# Reading a nanobody interface on a Doc-family toxin

## The target and its site

The target is a death-on-curing (Doc) family toxin from Gammaproteobacteria, the toxin half of a type II toxin-antitoxin system; the chain used here may be one domain of it. The binder is a nanobody, a single antibody domain that reaches its target mainly through three loops, CDR1, CDR2 and CDR3. Everything said here about structure and binding comes from computation; nothing has been measured at the bench.

Target sequence: MNYVLLSVDHVIAVHDYILDTHELQGFAGGKSLDGALGRVENRLNYGLIQDVYSLAASYAAAISQARCFNDGNKRTAFQVMDLLLELNNASMDWEIESVGQKIIMLAQTKIDEEEFANWLRKEATKRSS

Starting binder sequence: QVQLVESGGGLVQPGGSLRLSCAASGFTNRIYALGWFRQDPGKEREFVAALNWKGDKTAYADSVKGRFTISRDNAKNTLYLQMNNPKPEDTAVYYCARILGPSLNPADYLKIYWGQGTQVTVSS

Predicted complex (target, then binder):
């Protein structure tokens, strides 16, 4: 399976688009977006990502947990995940409160990447039915 | 469920004006841009203008800057292209587009959904 992937530059650009004017642009110290996305790509290359929902969950986890930006990490994680899903023909019709709550839980590591991917698969089935 | 329906094309004289409309539905909560492209027979589609999802940033091809204006009406979910002072070289089929990508720079466009097109003819 070949997926359309999002680069570090794409993620930065999404982040810059979603930030409000009063929020702090730029990177927080001590974290690497390159490193976070590199791990996603390695998992894909070694066959550890089974479908587009696992891929989307990996991006969401990487961005929300690495906290590479000063502001907007969770919002960026959501928007990158949503864009990735649509680019790979798996667009979602979200209930905003539900996806917001799940992203928060993922960022806080209260659910893991696979639990989040399973939730995505269930949401996709509800929409398709 | 992206749907793009253009209208407003037709014949216009050089120096006149014409406004194209695009009803754009099926978009919620997404990073995207809306834009206009155009195509002459036998050529590739050419970028004309784009507007980001917030509506606060625009981009224009150099050939139309100062003459064409992109805008939208959020209440009507409608994108516009105001074509002032059209020239014969502006004759083309104009396509409304929904653009997936992280910026308004055409080099960053990752996926484009196309409308059906509307013919604009600028007669000399």
């Amino acid at each position: 399976m070949n997926y359309v992937l999002l680069s570090v530059d794409h993620v930065i650009a999404v982040h810059d688009y979603i930030l409000d004017t009063h929020e702090l642009q730029g990177f927080a110290g001590g974290k690497s977006l390159d490193g976070a996305l590199g791990r996603v790509e390695n998992r894909l290359n070694y066959g550890l990502i089974q479908d587009v929902y696992s891929l989307a969950a990996s991006y969401a986890a990487a961005i929300s947990q690495a906290r590479c930006f000063n502001d907007g990490n969770k919002r960026t994680a959501f928007q990158v995940m949503d864009l990735l899903l649509e680019l790979n023909n798996a667009s979602m019709d979200w209930e905003i409160e539900s996806v917001g709550q799940k992203i928060i839980m993922l960022a806080q590591t209260k659910i893991d990447e696979e639990e989040f991917a399973n939730w995505l698969r269930k949401e996709a089935t509800k929409r398709s039915s | 469920q992206v749907q793009l329906v253009e209208s407003g094309g037709g014949l216009v004289q050089p120096g006149g004006s014409l406004r194209l409309s695009c009803a754009a539905s099926g978009f919620t909560n997404r990073i995207y841009a809306l834009g206009w492209f155009r195509q002459d027979p036998g050529k590739e589609r050419e970028f004309v203008a784009a507007l980001n999802w917030k509506g606060d940033k625009t981009a224009y091809a150099d050939s139309v800057k100062g003459r064409f204006t992109i805008s939208r009406d959020n209440a009507k979910n409608t994108l516009y292209l105001q074509m002032n002072n059209p020239k014969p070289e502006d004759t083309a089929v104009y396509y409304c587009a929904r653009i997936l990508g992280p910026s308004l720079n055409p080099a960053d466009y990752l996926k484009i959904y196309w409308g059906q097109g509307t013919q604009v003819t600028v007669s000399s």

Both chains are numbered sequentially from their first residue, so the nanobody numbers do not follow an antibody scheme.

The site is mostly helical. Target residues His10, Ala13, Val14, Tyr17, Leu83 and Leu87 offer a largely nonpolar surface, while Asp82 and Glu86 add negative charge. Loops supply Val4, Leu5 and Leu6 on one side and the stretch from Asn89 to Asp93 on the other. In the starting model, binder Arg30 and Arg98 pair with the acidic residues, and CDR3 covers much of the nonpolar surface.

## CDR2 beside Leu19

The first variant has methionine in place of Lys54 in CDR2. The lysine side chain hydrogen-bonds to the backbone of target Leu19. Predicted affinity is at parity, so the starting design remains the incumbent. Met54 makes no lasting contact with the target, and binder Leu100 loses its packing on target Leu83. The lysine's hydrogen bond was probably worth little to begin with.

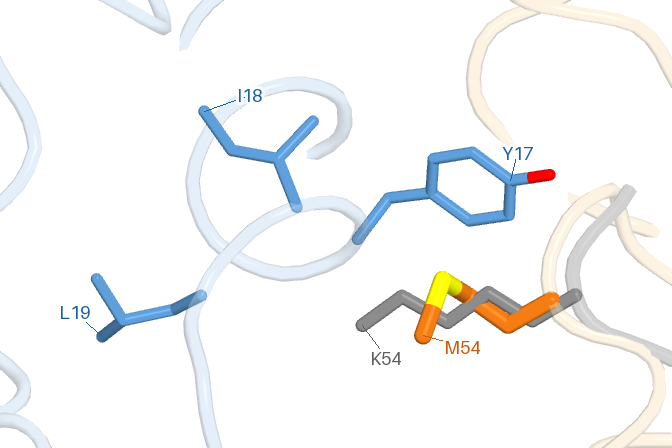
Close-up of methionine in place of Lys54, with the old side chain in gray, the new one in orange and target residues Tyr17, Ile18 and Leu19 in blue. Throughout, dashed lines are the polar contacts of just the one model drawn; only those that persist from model to model count as bonds in the text.

## CDR3 against the helices

The next variant has tyrosine in place of Leu100, a CDR3 residue that packs against target Leu83, Glu86 and Leu87. The model's verdict is an impaired binder, and the incumbent stays. The position of Tyr100 cannot be predicted with confidence. Tyrosine is larger and more polar than leucine, which may suit this patch poorly.

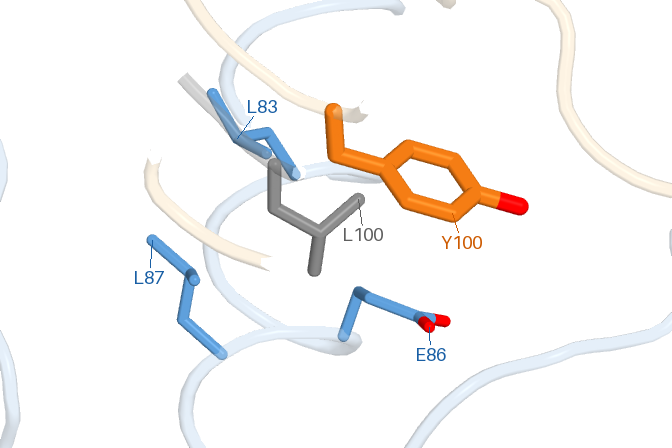
Close-up of tyrosine in place of Leu100, with target residues Leu83, Glu86 and Leu87.

Now arginine in place of Pro102. The proline sits in CDR3 and packs on target His10 and Ala13. With the mutation, the binder is predicted to bind the target far less readily, and the incumbent is kept. The model finds no reliable placement for Arg102. A long, charged side chain is likely a bad match for a spot that had held a small nonpolar one.

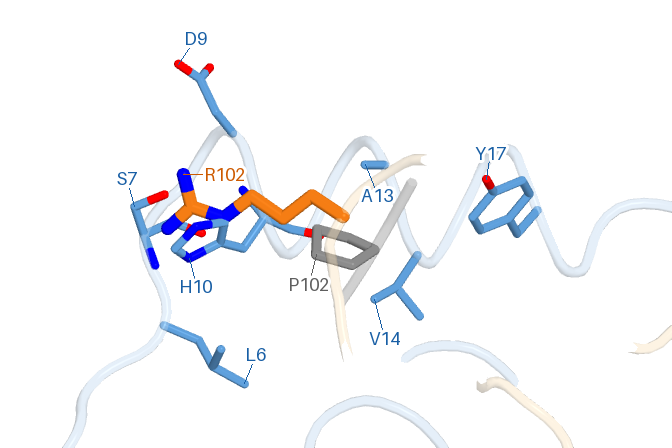
Arginine in place of Pro102, laid onto the earlier design's pose, with target residues including His10, Ala13, Val14 and Tyr17.

The same position is tried with leucine in place of Pro102, again starting from contacts with target His10 and Ala13. Were the binder to take on this mutation, the expected result would be no real change in binding, so proline stays. Leu102 keeps both contacts and adds target Val14, which binder Ile31 now reaches too. One nonpolar side chain seems to substitute for another here, though the added packing brings no predicted gain.

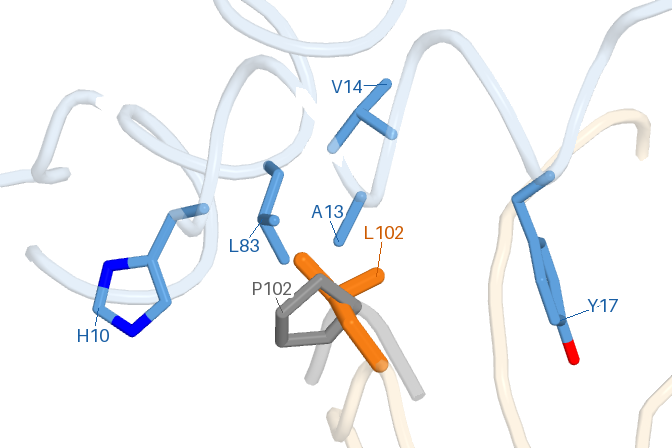
Close-up of leucine in place of Pro102, with target residues including His10, Ala13, Val14 and Tyr17.

A double variant follows: glycine in place of Leu110 and alanine in place of Lys111. Leu110 packs on target Leu87, and Lys111 hydrogen-bonds to target Asn89. For binding to the target, the pair is predicted to be severely harmful, and neither mutation is kept. Neither new residue can be placed with confidence. Glycine has no side chain to cover Leu87, and alanine's cannot hydrogen-bond to Asn89, so both losses may count; the pair does not show which matters more.

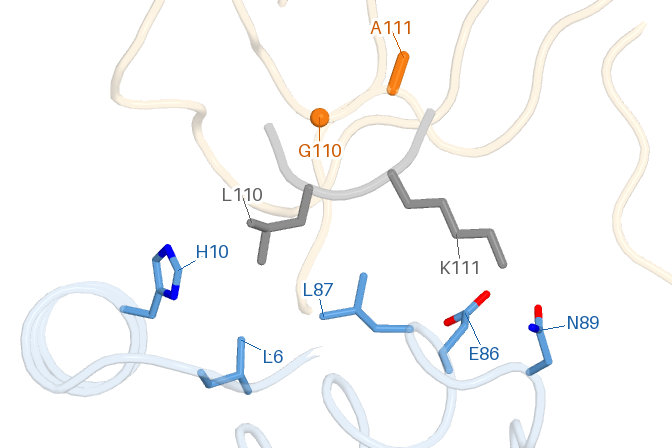
Glycine in place of Leu110 and alanine in place of Lys111, laid onto the earlier design's pose, with target residues including Leu87 and Asn89.

## Around Tyr17 and Leu87

Back in CDR2, one variant has methionine in place of Trp53, which only grazes target Tyr17. After the mutation, the binder is predicted to hold the target about as tightly as the incumbent does, and tryptophan stays. Met53 grazes Tyr17 just as lightly. With so little contact before or after, there was probably little to lose.

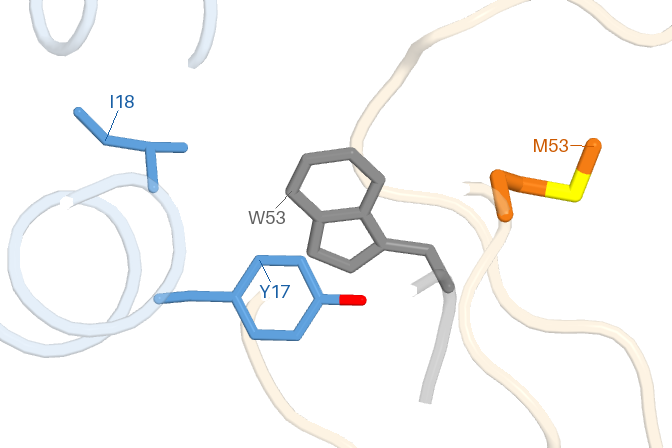
Close-up of methionine in place of Trp53, with target residues Tyr17 and Ile18.

Another double variant has isoleucine in place of Ser103 and leucine in place of Lys111, both in CDR3. Ser103 makes only slight contact with target Tyr17, while Lys111 holds its hydrogen bond to target Asn89. Predicted affinity shows a large loss, and the incumbent is unchanged. Neither new side chain settles into a trustworthy position. Leucine's side chain cannot hydrogen-bond to Asn89, which may be part of the trouble, but isoleucine's share is unknown.

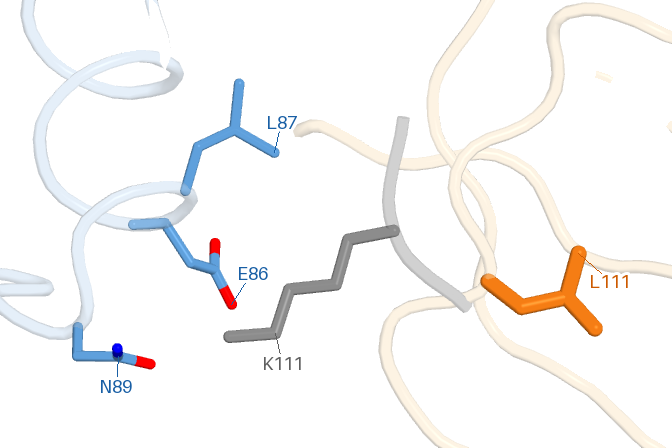
Leucine in place of Lys111, laid onto the earlier design's pose, with target residues Glu86, Leu87 and Asn89.

The next pair is valine in place of Lys54 and tyrosine in place of Pro102. The lysine hydrogen-bonds to the backbone of target Leu19; the proline packs on target His10 and Ala13. The computed verdict is a badly impaired binder, and both mutations are dropped. The model is unsure where either side chain goes. Since methionine at 54 cost nothing noticeable, suspicion leans toward Tyr102, which is bulkier and more polar than proline or leucine, but the pair cannot prove it.

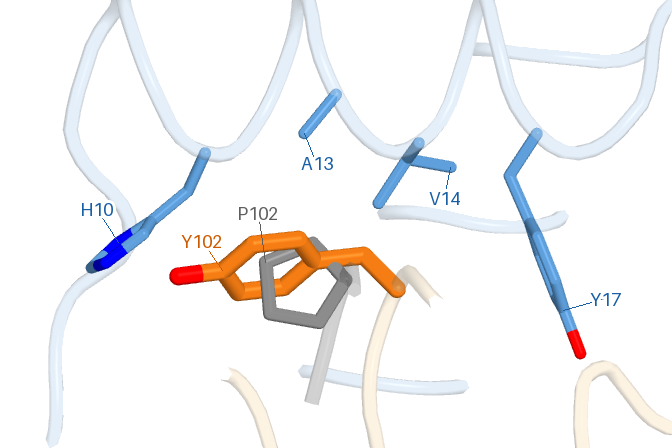
Close-up of tyrosine in place of Pro102, with target residues His10, Ala13, Val14 and Tyr17.

Then comes isoleucine in place of Thr28 in CDR1, together with tryptophan in place of Leu110. Thr28 lightly touches target Asp93, and Leu110 packs on target Leu87. The binder is now predicted to bind the target less readily, so the incumbent holds. Neither replacement has a dependable position. Tryptophan may simply be too large where leucine fitted, although the two mutations are not separated.

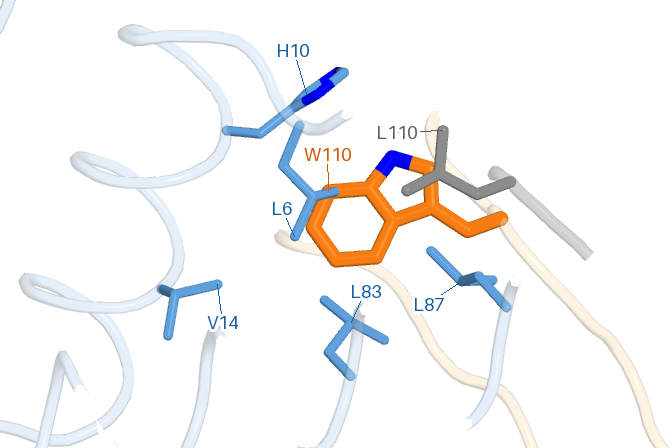
Close-up of tryptophan in place of Leu110, with target residues including His10, Leu83 and Leu87.

Position 103 returns, alone this time, with phenylalanine in place of Ser103 and its slight contact with target Tyr17. Were the binder to take on this mutation, the expected result would be an improvement in binding, and the variant becomes the new incumbent. Phe103 packs on target His10 and Ala13, while binder Lys54 and Pro102 now pack on Tyr17; binder Asn29 lets go of target Ile96. A large aromatic side chain probably suits this nonpolar surface better than small, polar serine.

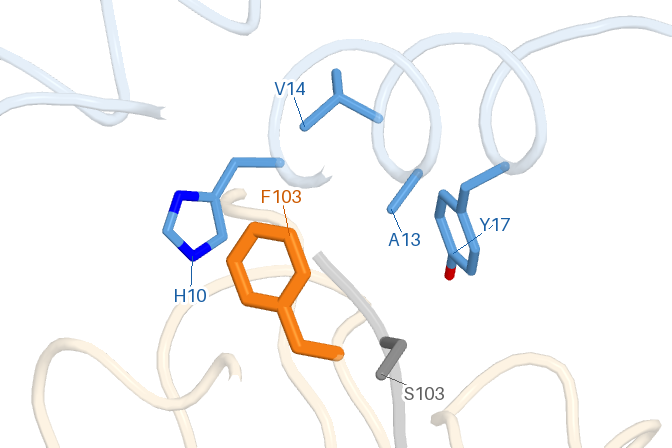
Close-up of phenylalanine in place of Ser103, with target residues His10, Ala13, Val14 and Tyr17.

## CDR3 and CDR1 across the site

With Phe103 carried forward, the next variant has tyrosine in place of Leu110, which in this incumbent packs on target His10 and Leu87. The mutation is predicted to be harmful, and leucine stays. Yet Tyr110 keeps both contacts and adds target Val4, binder Lys54 hydrogen-bonds to the backbone of Leu19, and binder Asp108 hydrogen-bonds to His10. The contacts do not explain the loss.

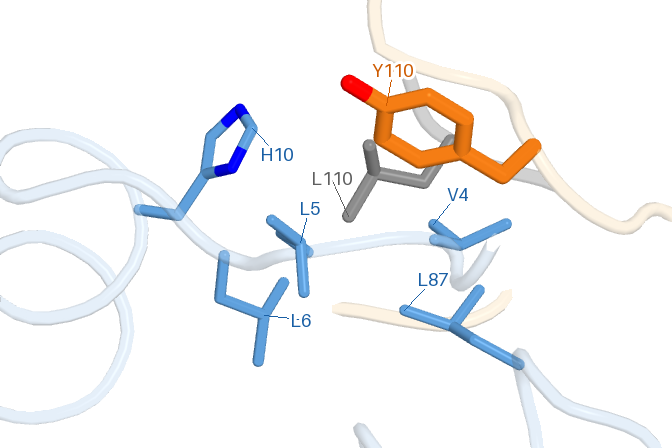
Close-up of tyrosine in place of Leu110, with target residues including Val4, His10 and Leu87.

A double variant has tyrosine in place of Leu100 and leucine in place of Phe103. Leu100 packs on target Leu83, Glu86 and Leu87; Phe103 packs on His10 and Ala13. After these mutations, the binder is predicted to hold the target far more loosely than the incumbent does, which therefore stays. Neither side chain is placed with confidence. Tyrosine at 100 also fared worse alone, so its size and polarity are again suspect, while the part played by Leu103 is open.

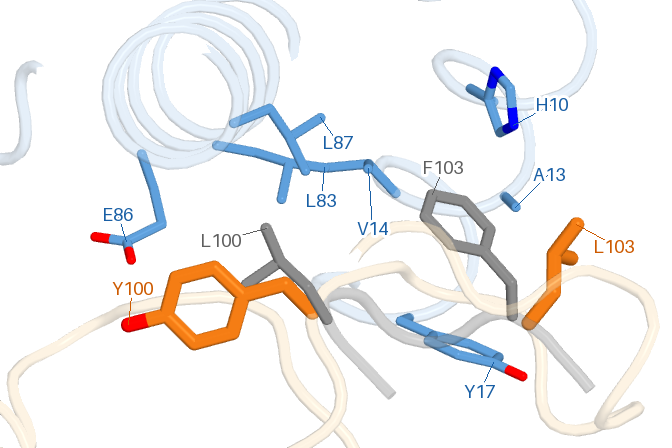
Close-up of tyrosine in place of Leu100 and leucine in place of Phe103, with target residues including His10, Ala13, Leu83 and Leu87.

In CDR1, a variant has tyrosine in place of Arg30. The arginine packs on target Asp82, forms salt bridges with Asp82 and Glu86, and hydrogen-bonds to the backbone of Met92. Predicted affinity shows a loss, and arginine is retained. Tyr30 merely brushes target Gln79 and Asp82. Being uncharged, it cannot replace the salt bridges, which is the likely reason.

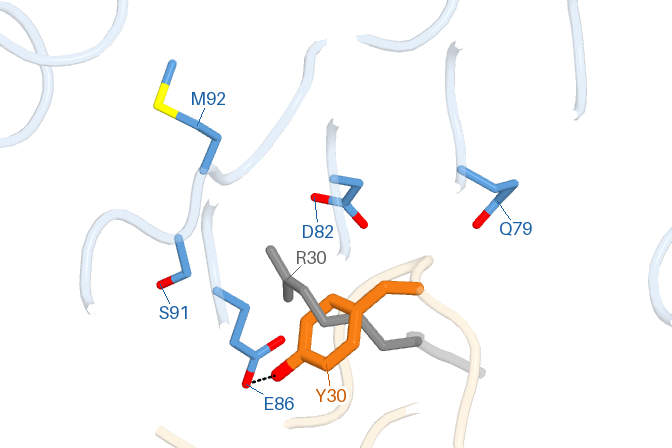
Close-up of tyrosine in place of Arg30, with target residues including Asp82, Glu86 and Met92.

Next, proline in place of Leu100 is paired with asparagine in place of Tyr113. Leu100 packs on target Leu83, Glu86 and Leu87, and Tyr113 hydrogen-bonds to Glu86. The model's verdict is an improved binder, and both mutations join the incumbent. Pro100 still packs on Glu86 and Leu87, Asn113 has no stable contact, and binder Leu110 gains target Val4, but Arg30 loses its salt bridge with Glu86. These mixed changes do not account for the gain, nor can it be assigned to either mutation.

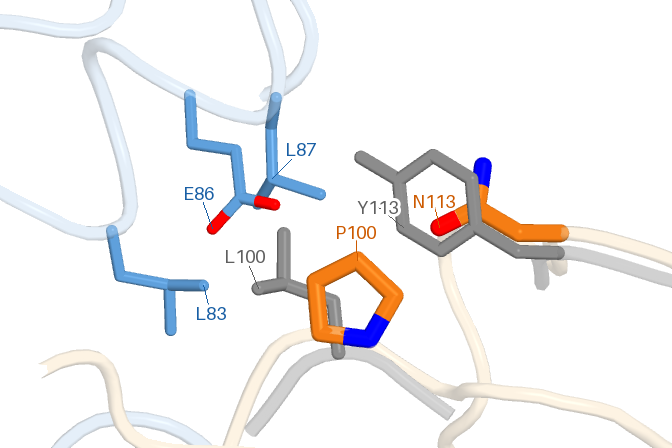
Close-up of proline in place of Leu100 and asparagine in place of Tyr113, with target residues Leu83, Glu86 and Leu87.

## His10 and its neighbours

On this new background, a variant has leucine in place of Phe103, which now packs on target His10, Ala13 and Leu83. The binder is predicted to bind the target much as before, and phenylalanine stays. Leu103 has no lasting contact with the target, so the contacts alone would have suggested a loss; they do not explain the parity.

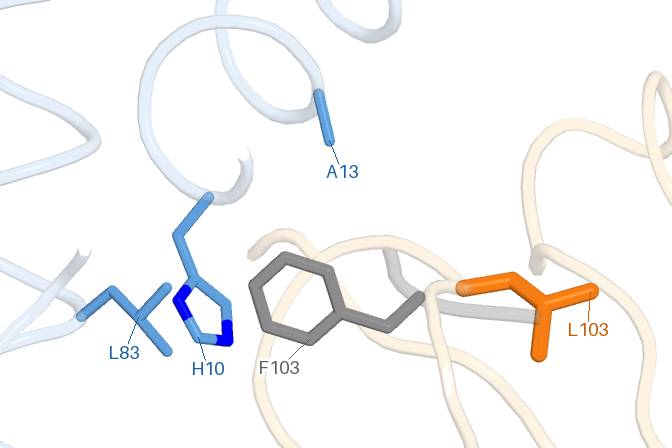
Close-up of leucine in place of Phe103, with target residues His10, Ala13 and Leu83.

The following variant has leucine in place of Asp108, a CDR3 residue whose backbone hydrogen-bonds to target His10. Were the binder to take on this mutation, the model expects an improvement in binding, and the variant becomes the incumbent. Leu108 keeps the backbone hydrogen bond and also packs on His10. Phe103 gains target Val14 and Lys111 gains Val4, while Pro100 loses Glu86 and Pro102 loses Ala13. The likely benefit is a nonpolar side chain packing where a charged one did not.

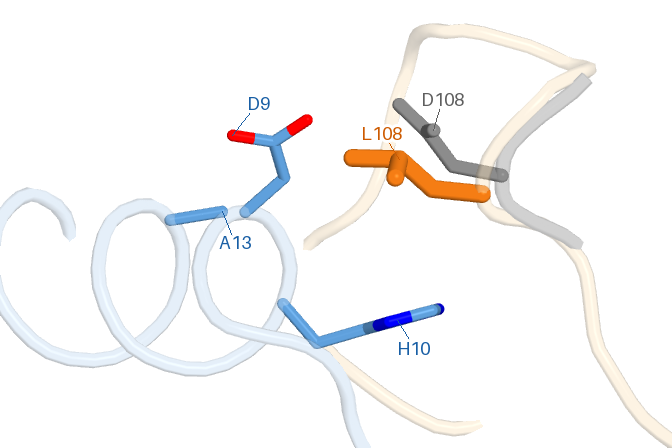
Close-up of leucine in place of Asp108, with target residues Asp9, His10 and Ala13.

## The final design

The last incumbent is the best design overall, and its predicted binding is far better than that of the start. It carries Pro100, Phe103, Leu108 and Asn113, and its interface is modelled with confidence.

Final binder sequence: QVQLVESGGGLVQPGGSLRLSCAASGFTNRIYALGWFRQDPGKEREFVAALNWKGDKTAYADSVKGRFTISRDNAKNTLYLQMNNPKPEDTAVYYCARIPGPFLNPALYLKINWGQGTQVTVSS

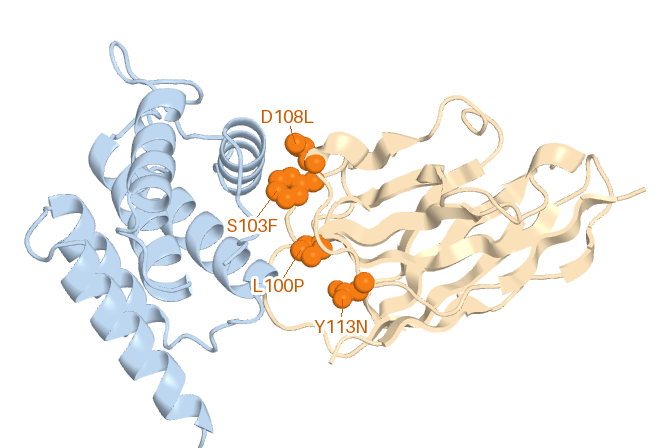
The whole final complex, with the target in pale blue, the binder in pale orange and the side chains that differ from the start as orange spheres.

## What this target wants from a binder

The predictions favor a positive charge facing the target's acidic pair. Arg30 does this job, and uncharged tyrosine there is predicted to cost affinity. Arg98 forms a salt bridge with target Glu86 in the final model, but it was never varied.

CDR3 carries the nonpolar part of the interface. Position 102 favors a modest nonpolar side chain, proline or leucine; arginine looks strongly unfavorable, and tyrosine failed only in company. Position 103 favors phenylalanine over serine, though leucine matched it on the later background. Position 108 favors leucine over aspartate, next to target His10. Position 110 favors leucine: tyrosine is predicted to be worse, and glycine and tryptophan each appeared in a losing pair.

At position 100, tyrosine is best avoided. Proline is promising, but it arrived together with Asn113, so its own value is unsettled. Lys111 is worth keeping as a precaution, since both pairs that replaced it lost heavily. CDR2 looks more forgiving, with methionine tolerated at both 53 and 54. Overall, the predictions favor keeping the positive charge near Asp82 and Glu86, fitting nonpolar side chains around His10 and Leu87, and avoiding charge or excess bulk in the CDR3 contacts.